# Nanobody against Altibacter arginyl-tRNA synthetase: what the binding site rewards

The target is arginyl-tRNA synthetase from Altibacter, possibly one domain of it. The binder is a nanobody. Structures and rankings alike come from a structure prediction model and its interface score, and no experiment has confirmed any of them.

Target sequence: MILNVSYNNKAITKQIDEELGKPFTLKERIKQQGIGSPRLVITDCSLHLHNLLILDSNRNVCNIELRPKGIIVGFRSLLESYALVIPFYKLVLYKGKAEEYSVYRDDYYVKVLARSKDTAIHAFMLKVLNAKAKALPTRLEDP

Starting nanobody: QVQLQESGGGLVQAGGSLRLSCAASGNIFINDQPGWYRQAPGKEREFVAAIFDEEIILYADSVKGRFTISRDNAKNTVYLQMNSLKPEDTAVYYCASLSRGYWGQGTQVTVSS

Computed backbone of the complex, before any changes:
Amino acid sequence: MILNVSYNNKAITKQIDEELGKPFTLKERIKQQGIGSPRLVITDCSLHLHNLLILDSNRNVCNIELRPKGIIVGFRSLLESYALVIPFYKLVLYKGKAEEYSVYRDDYYVKVLARSKDTAIHAFMLKVLNAKAKALPTRLEDP
Amino acid sequence: QVQLQESGGGLVQAGGSLRLSCAASGNIFINDQPGWYRQAPGKEREFVAAIFDEEIILYADSVKGRFTISRDNAKNTVYLQMNSLKPEDTAVYYCASLSRGYWGQGTQVTVSS
Repeated sequence: MILNVSYNNKAITKQIDEELGKPFTLKERIKQQGIGSPRLVITDCSLHLHNLLILDSNRNVCNIELRPKGIIVGFRSLLESYALVIPFYKLVLYKGKAEEYSVYRDDYYVKVLARSKDTAIHAFMLKVLNAKAKALPTRLEDP
Repeated sequence: QVQLQESGGGLVQAGGSLRLSCAASGNIFINDQPGWYRQAPGKEREFVAAIFDEEIILYADSVKGRFTISRDNAKNTVYLQMNSLKPEDTAVYYCASLSRGYWGQGTQVTVSS
């Protein structure tokens, strides 16, 4: 769920690729005008992420990367890099009254600051929603 | 069981208008991102519009200035006002509760030239 990606472990890379698909090629990234979010400030998160983040009081930030079948929420704690891996069929993306987006996989979540003026963040979240919609298996013509 | 029910589709001449409605069972749209997607035959489903909150309303570039999404929380209903319709807008339009993962069955919109 949350994976330590600091050490280029082949088995971890394979696990992510199997769940989310391989990284987009350079051509695909250009066609989509990028596949990564701006830097996101974490305002709240589930316990697993919290326990990692409290070790590094200066690093409550993350980024989100698109994959063909889901997203990766990337963050650092101390000298290590972590990935919250979320396939689209488990992704819940929620914008409430607070100036925040909430991103869920089951009981794992992160909330990130998103003010009305943060147009790049809103545009990226739309890109995620569009990717999720394209990846959903069901159409009217596919009973 | 949760249901989303679209209505208001139909046949209209280019330049015309339609208003789609999506009624939800229960209070699905409270604290949710209601939205509209569309799919033309043989094409992928594409985003049209969504309400992320009162201040964050997003549109696909192809419909900006022509379509308006709105909601009535008392009726648990989301609307899509479609003006200046073009033949390229012809598609099945789907209402969605993206936070909860529910989709309606769709309503056909056909714009004749």

Residues are numbered straight along each chain, not by an antibody scheme. In the starting model, the nanobody lies over a groove between target helices and a neighbouring strand. CDR2 supplies much of the contact. F52 rests against target Y101, M125 and L129, L58 touches target L126, and I56 reaches target S116 and H122. D53 forms a salt bridge with target K95, and E55 hydrogen-bonds to S116.

CDR1 and CDR3 cover the strand side. The Q33 side chain hydrogen-bonds to the backbone of target K95 and also touches Y94, while the S99 side chain hydrogen-bonds to the backbone of target L93. L98 sits on target L129. The framework helps too: E44 pairs with target K134, and F47 lies against L126 and N130.

Each step below makes its change on the reference, the best design so far.

## Q33→I

This change in CDR1 ranks about level with the reference, which stays as it is. Q33 touches target Y94 and K95 and hydrogen-bonds to the K95 backbone. I33 gives up that bond and its K95 contact, keeps Y94 and gains L129. A plausible reading is that the new hydrophobic contact roughly pays for the lost polar one.

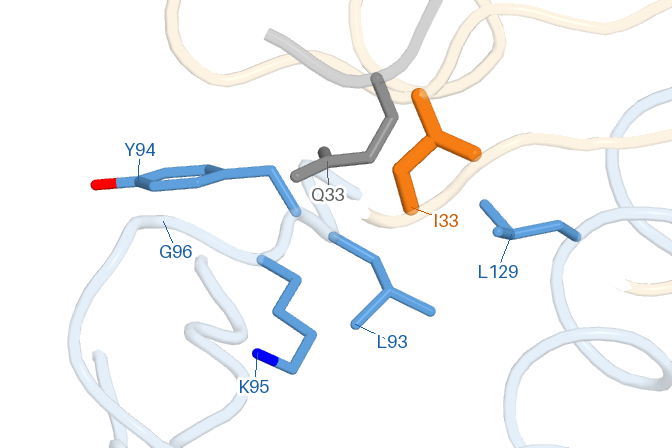
Close-up of Q33→I near target L93, Y94, K95, G96 and L129, with the old side chain in gray, the new one in orange and the target's residues in blue. Dashes in these pictures mark polar contacts in a single prediction; some don't hold up in repeat predictions, and the text doesn't count them.

## F52→Y

By the score, this CDR2 change is far inferior, and the reference is kept. F52 sits among target Y101, M125 and L129. The model finds no reliable placement for Y52, so there are no new contacts to compare. The two side chains differ only by a hydroxyl, which is probably unwelcome in this largely hydrophobic pocket.

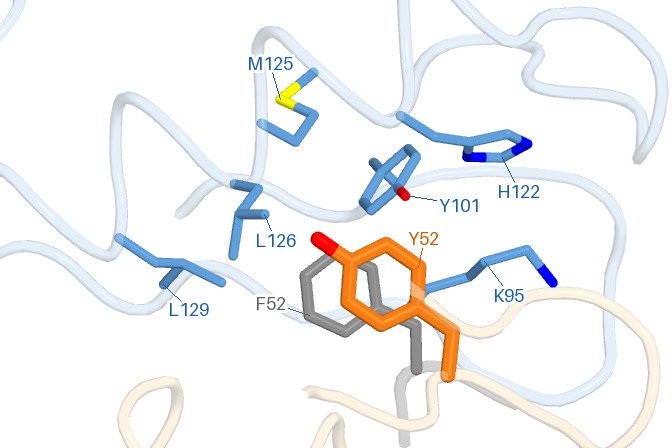
Close-up of F52→Y with target K95, Y101, H122, M125, L126 and L129.

## F52→L + D53→E

The pair ranks worse than the reference and is not carried forward. L52 leaves Y101, M125 and L129 and touches target H122 and L126 instead. E53 still lies against target K95, but the salt bridge made by D53 is gone, although the charge is the same. Losing the aromatic ring and the ion pair may both matter; the step cannot separate them.

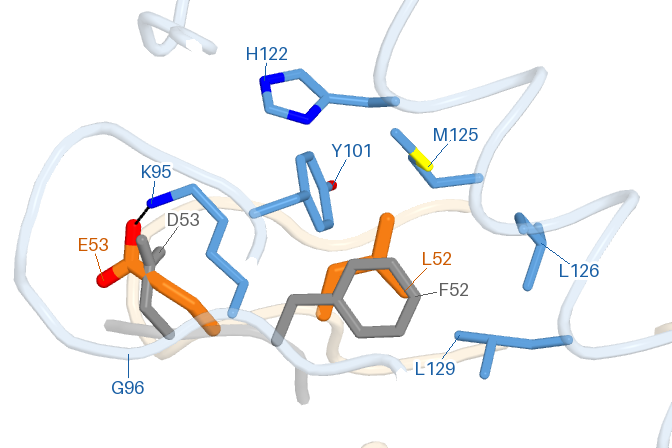
Close-up of F52→L + D53→E with target K95, G96, Y101, H122, M125, L126 and L129.

## F52→I + L98→A

Together these changes are far inferior by the score, so the reference stands. Before them, F52 fills the space by target Y101, M125 and L129, and L98 in CDR3 also rests on L129. Neither replacement gets a trustworthy position in the model. Both are smaller than the originals, so a poorly filled hydrophobic patch is a likely cause, with the blame undivided.

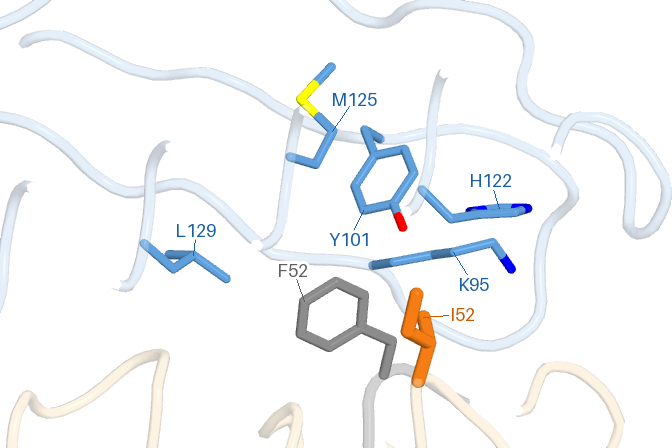
Close-up of F52→I, from the step that also carries L98→A, with target K95, Y101, H122, M125 and L129.

## D32→V + S99→R

This combination ranks far worse, and the reference does not change. D32 in CDR1 makes only marginal contact with target Y94, whereas the S99 side chain hydrogen-bonds to the backbone of target L93. Neither V32 nor R99 is placed with confidence. Arginine is much larger than serine and may not fit so close to the strand, but the contribution of V32 remains unknown.

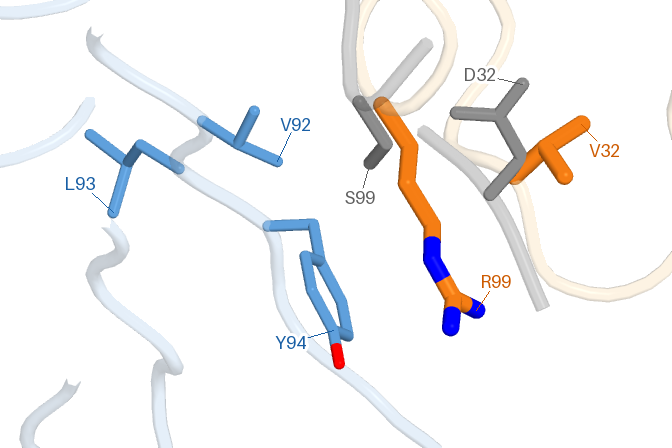
Close-up of D32→V + S99→R with target V92, L93 and Y94.

## F52→I

Tried alone, this change is inferior by the score, and the reference holds. I52 keeps target Y101 and picks up K95, but loses M125 and L129. Nearby, D53 no longer lies against K95, and the framework residue Y37 moves its contact from target A133 to N130. Isoleucine is hydrophobic but has no aromatic ring, and it probably covers the pocket less well.

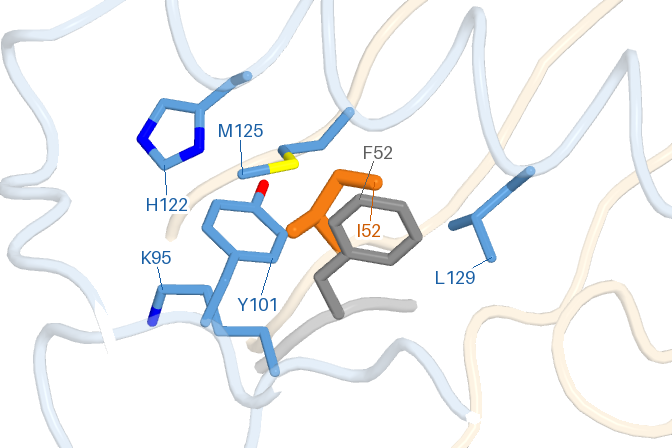
Close-up of F52→I with target K95, Y101, H122, M125 and L129.

## D53→H

The histidine version ranks worse than the reference and is set aside. D53 forms a salt bridge with target K95 and lies against it; H53 touches target K97 instead. Histidine carries no negative charge to pair with a lysine, which is the likely reason for the drop.

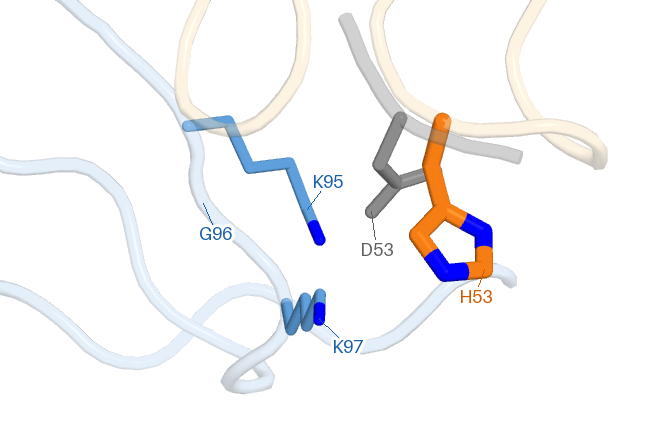
Close-up of D53→H with target K95, G96 and K97.

## Q33→G

Far inferior by the score, this change leaves the reference in place. The Q33 side chain is what touches target Y94 and K95 and hydrogen-bonds to the K95 backbone. Glycine has no side chain to do any of this, and the model gives G33 no dependable position. The empty space is a reasonable explanation, since isoleucine at the same position held level.

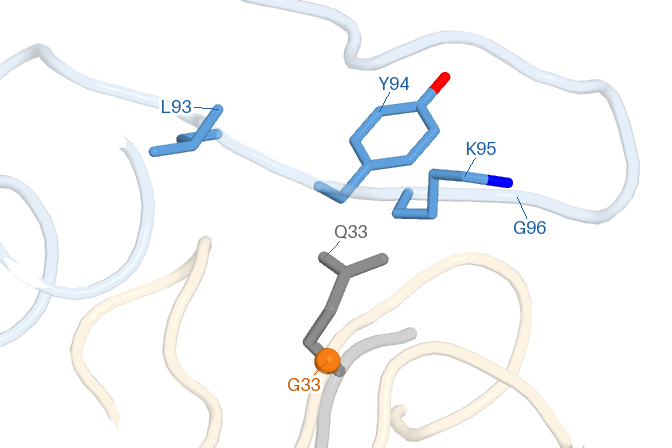
Close-up of Q33→G with target L93, Y94, K95 and G96.

## S99→Y

Here the result is again far worse than the reference, which remains. S99 is a small CDR3 residue whose side chain hydrogen-bonds to the backbone of target L93. Y99 has no confident placement, so its contacts cannot be read. Its bulk is the simplest suspect, as there may be little room beside the strand.

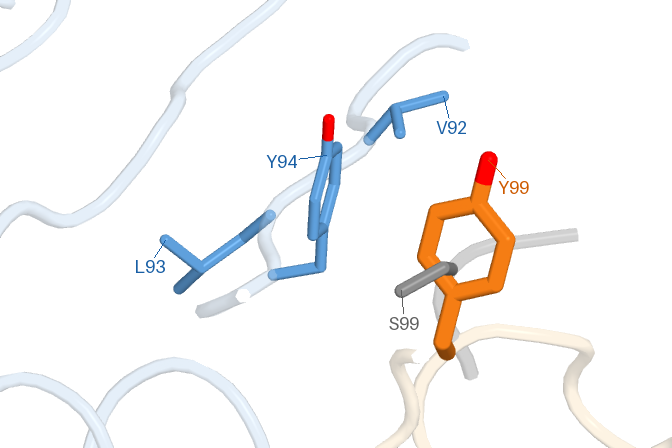
Close-up of S99→Y with target V92, L93 and Y94.

## L58→F

This CDR2 change is superior by the score and becomes the new reference. L58 touches only target L126, while F58 also reaches H122 and A123. The nanobody shifts in the model: Q33 gains L129 and the S99 backbone gains a hydrogen bond to K132, but Y37, F47 and D53 each lose a contact. The larger aromatic ring probably covers this helix surface better.

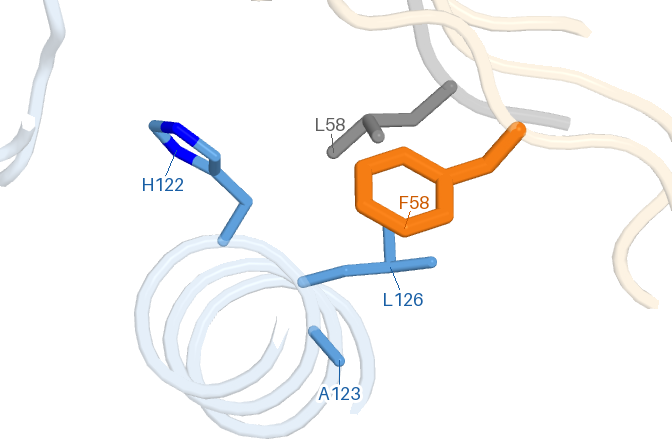
Close-up of L58→F with target H122, A123 and L126.

## L98→Y + Y102→Q

Measured against the F58 reference, this CDR3 pair ranks far worse and is dropped. Y98 keeps target L129 and adds a hydrogen bond to N130, yet Q102 loses the contact Y102 had with R139. Elsewhere, Q33 loses L129, F52 loses M125, and the S99 side chain loses its bond to the L93 backbone. The bulkier Y98 may disturb its neighbours, but either change could be responsible.

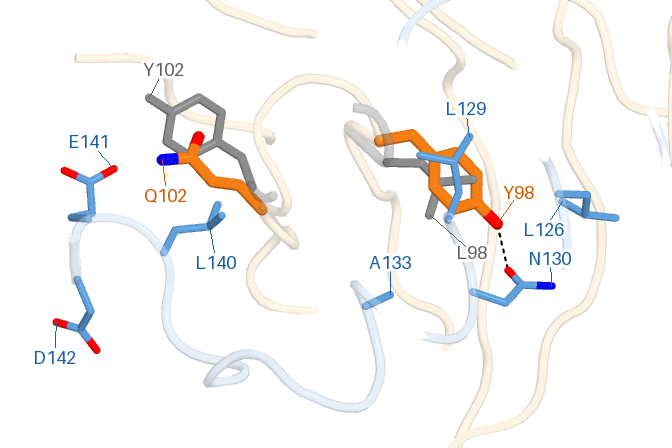
Close-up of L98→Y + Y102→Q with target L126, L129, N130, A133, L140, E141 and D142.

## D32→N + Q33→I

Made together on the F58 reference, these CDR1 changes rank better, and the design carrying both is the new reference. N32 now lies against target Y94, where D32 had only a glancing contact. I33 loses the hydrogen bond to the K95 backbone and the Y94 contact, but keeps K95 and L129. N31 also gains a backbone-to-backbone hydrogen bond with K95. A hydrophobic I33 suits L129, though the gain belongs to the pair.

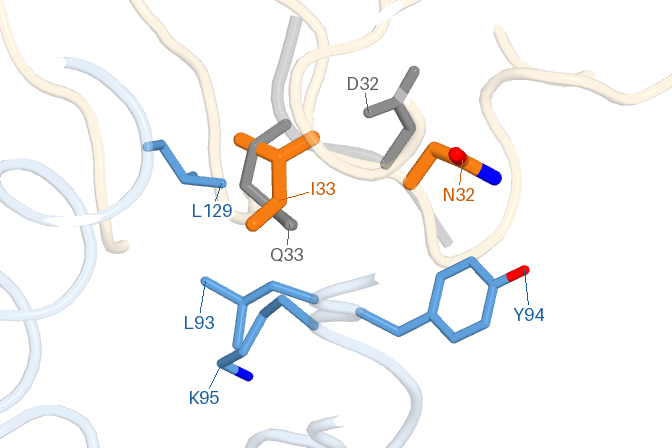
Close-up of D32→N + Q33→I with target L93, Y94, K95 and L129.

## F58→N + S99→T

By the score this pair is far inferior, and the reference stays. F58 covers target H122, A123 and L126. S99 bonds to L93 through both side chain and backbone, touches Y94, and has a backbone hydrogen bond to K132. Neither N58 nor T99 is placed reliably. Asparagine is a small, polar stand-in for an aromatic ring, which probably hurts; how much T99 adds is unclear.

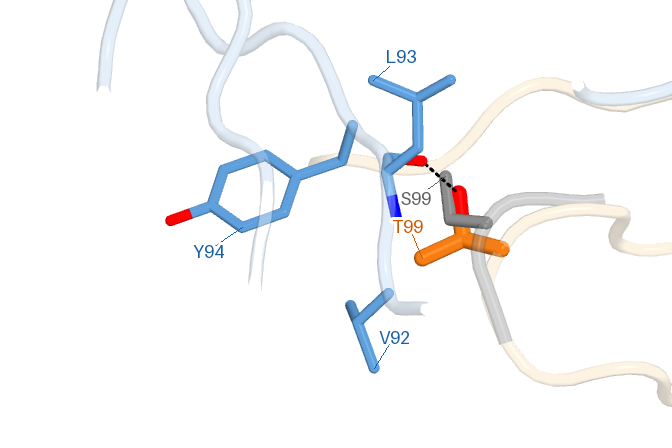
Close-up of S99→T, from the step that also carries F58→N, with target V92, L93 and Y94.

## F29→L + A50→V

The two changes rank better than the reference and are carried forward together. Position 29 in CDR1 has no steady target contact before or after. In CDR2, V50 settles against target L126, which A50 scarcely reaches. I33 gains L93, F52 gains K95 and R100 gains V92, while N31 and the S99 backbone lose hydrogen bonds. Valine's extra bulk beside L126 is a likely help, but the pair was not split.

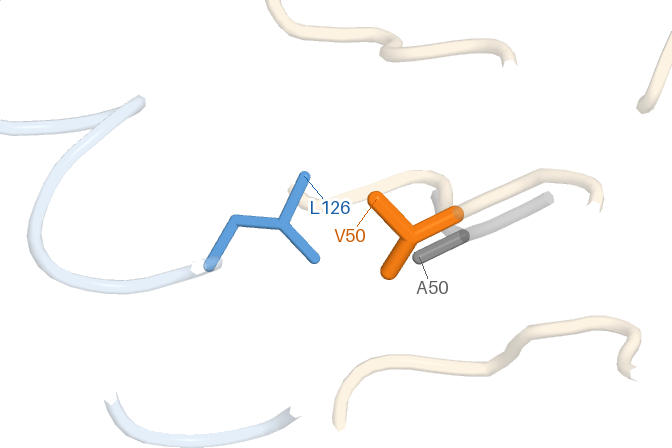
Close-up of A50→V, from the step that also carries F29→L, with target L126.

## D53→E + I56→P

This CDR2 pair is far inferior by the score, leaving the reference unchanged. E53 gives up the salt bridge with target K95 and lies against G96 and K97. P56 keeps H122 but loses S116. F52 also loses M125 and L126. The longer acid seems to miss its lysine partner, though the proline may be just as much to blame.

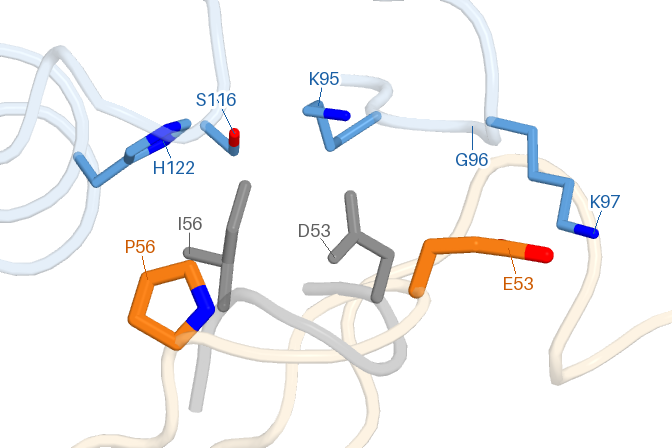
Close-up of D53→E + I56→P with target K95, G96, K97, S116 and H122.

## F52→Y + F58→M

Again the pair ranks far worse, and the reference is kept. Y52 holds on to target K95, Y101 and L129 and its side chain hydrogen-bonds to the backbone of L126, but it loses M125. M58 keeps H122 and L126 and loses A123. The new hydrogen bond evidently does not rescue the design. A hydroxyl among hydrophobic side chains is a plausible cost, with M58 possibly adding to it.

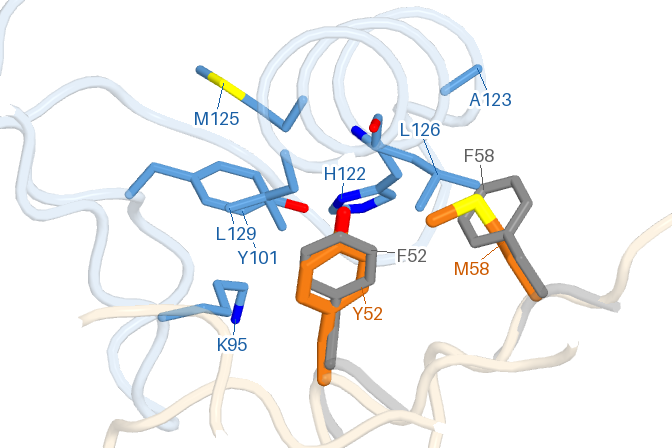
Close-up of F52→Y + F58→M with target K95, Y101, H122, A123, M125, L126 and L129.

## G101→Y

This CDR3 change ranks about level with the reference, so the reference stays. G101 hardly meets target K132. Y101 spreads over K132, A133, L136 and L140, and its side chain hydrogen-bonds to the backbone of L136 and P137. In exchange, S99 loses its backbone-to-backbone bond with L93, and R100 loses V92. Those losses may offset the gains.

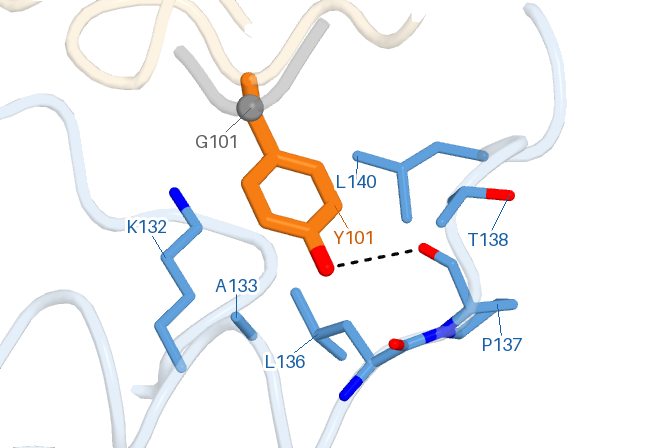
Close-up of G101→Y with target K132, A133, L136, P137, T138 and L140.

## The best design

The overall best carries F29→L, D32→N, Q33→I, A50→V and L58→F, and it ranks far better than the starting nanobody.

Final nanobody: QVQLQESGGGLVQAGGSLRLSCAASGNILINNIPGWYRQAPGKEREFVAVIFDEEIIFYADSVKGRFTISRDNAKNTVYLQMNSLKPEDTAVYYCASLSRGYWGQGTQVTVSS

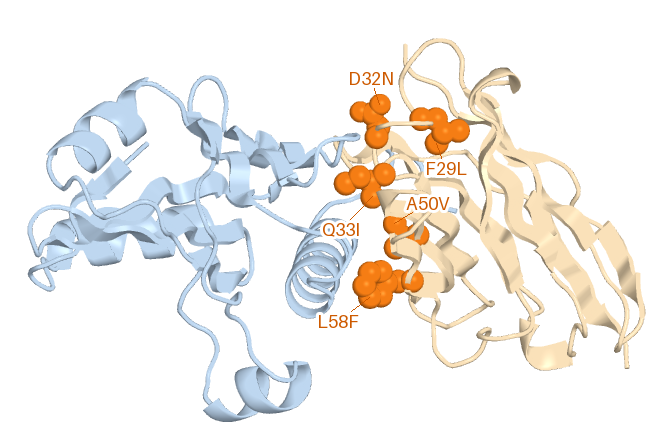
The whole final complex, with the target in pale blue, the binder in pale orange, and the side chains that differ from the start as orange spheres.

## What this target wants from a binder

The predictions favor a hydrophobic CDR2 face against the target helix around H122, A123, M125, L126 and L129. Position 52 wants phenylalanine: tyrosine, isoleucine and leucine all rank lower, although leucine was tried only alongside another change. Position 58 favors phenylalanine over leucine. Asparagine and methionine there appear only in poorly ranked pairs. V50 beside L126 looks useful, but its gain is shared with L29.

Target K95 calls for a negative charge, and aspartate at position 53 is the best supported choice. Histidine ranks worse, and glutamate loses the salt bridge both times it appears, each time with a second change present.

On the strand side, position 33 needs a real side chain. Isoleucine is at least as acceptable as glutamine, and glycine is to be avoided. Position 99 should stay serine: tyrosine fails alone, and arginine and threonine fail in pairs, which suggests that anything larger is poorly tolerated. Leucine at 98 is the safer choice, though its replacements were never tested alone.

Finally, extra contacts are not a goal in themselves. Y101 adds many without improving the predicted ranking, so a new contact is best judged together with what its neighbours lose.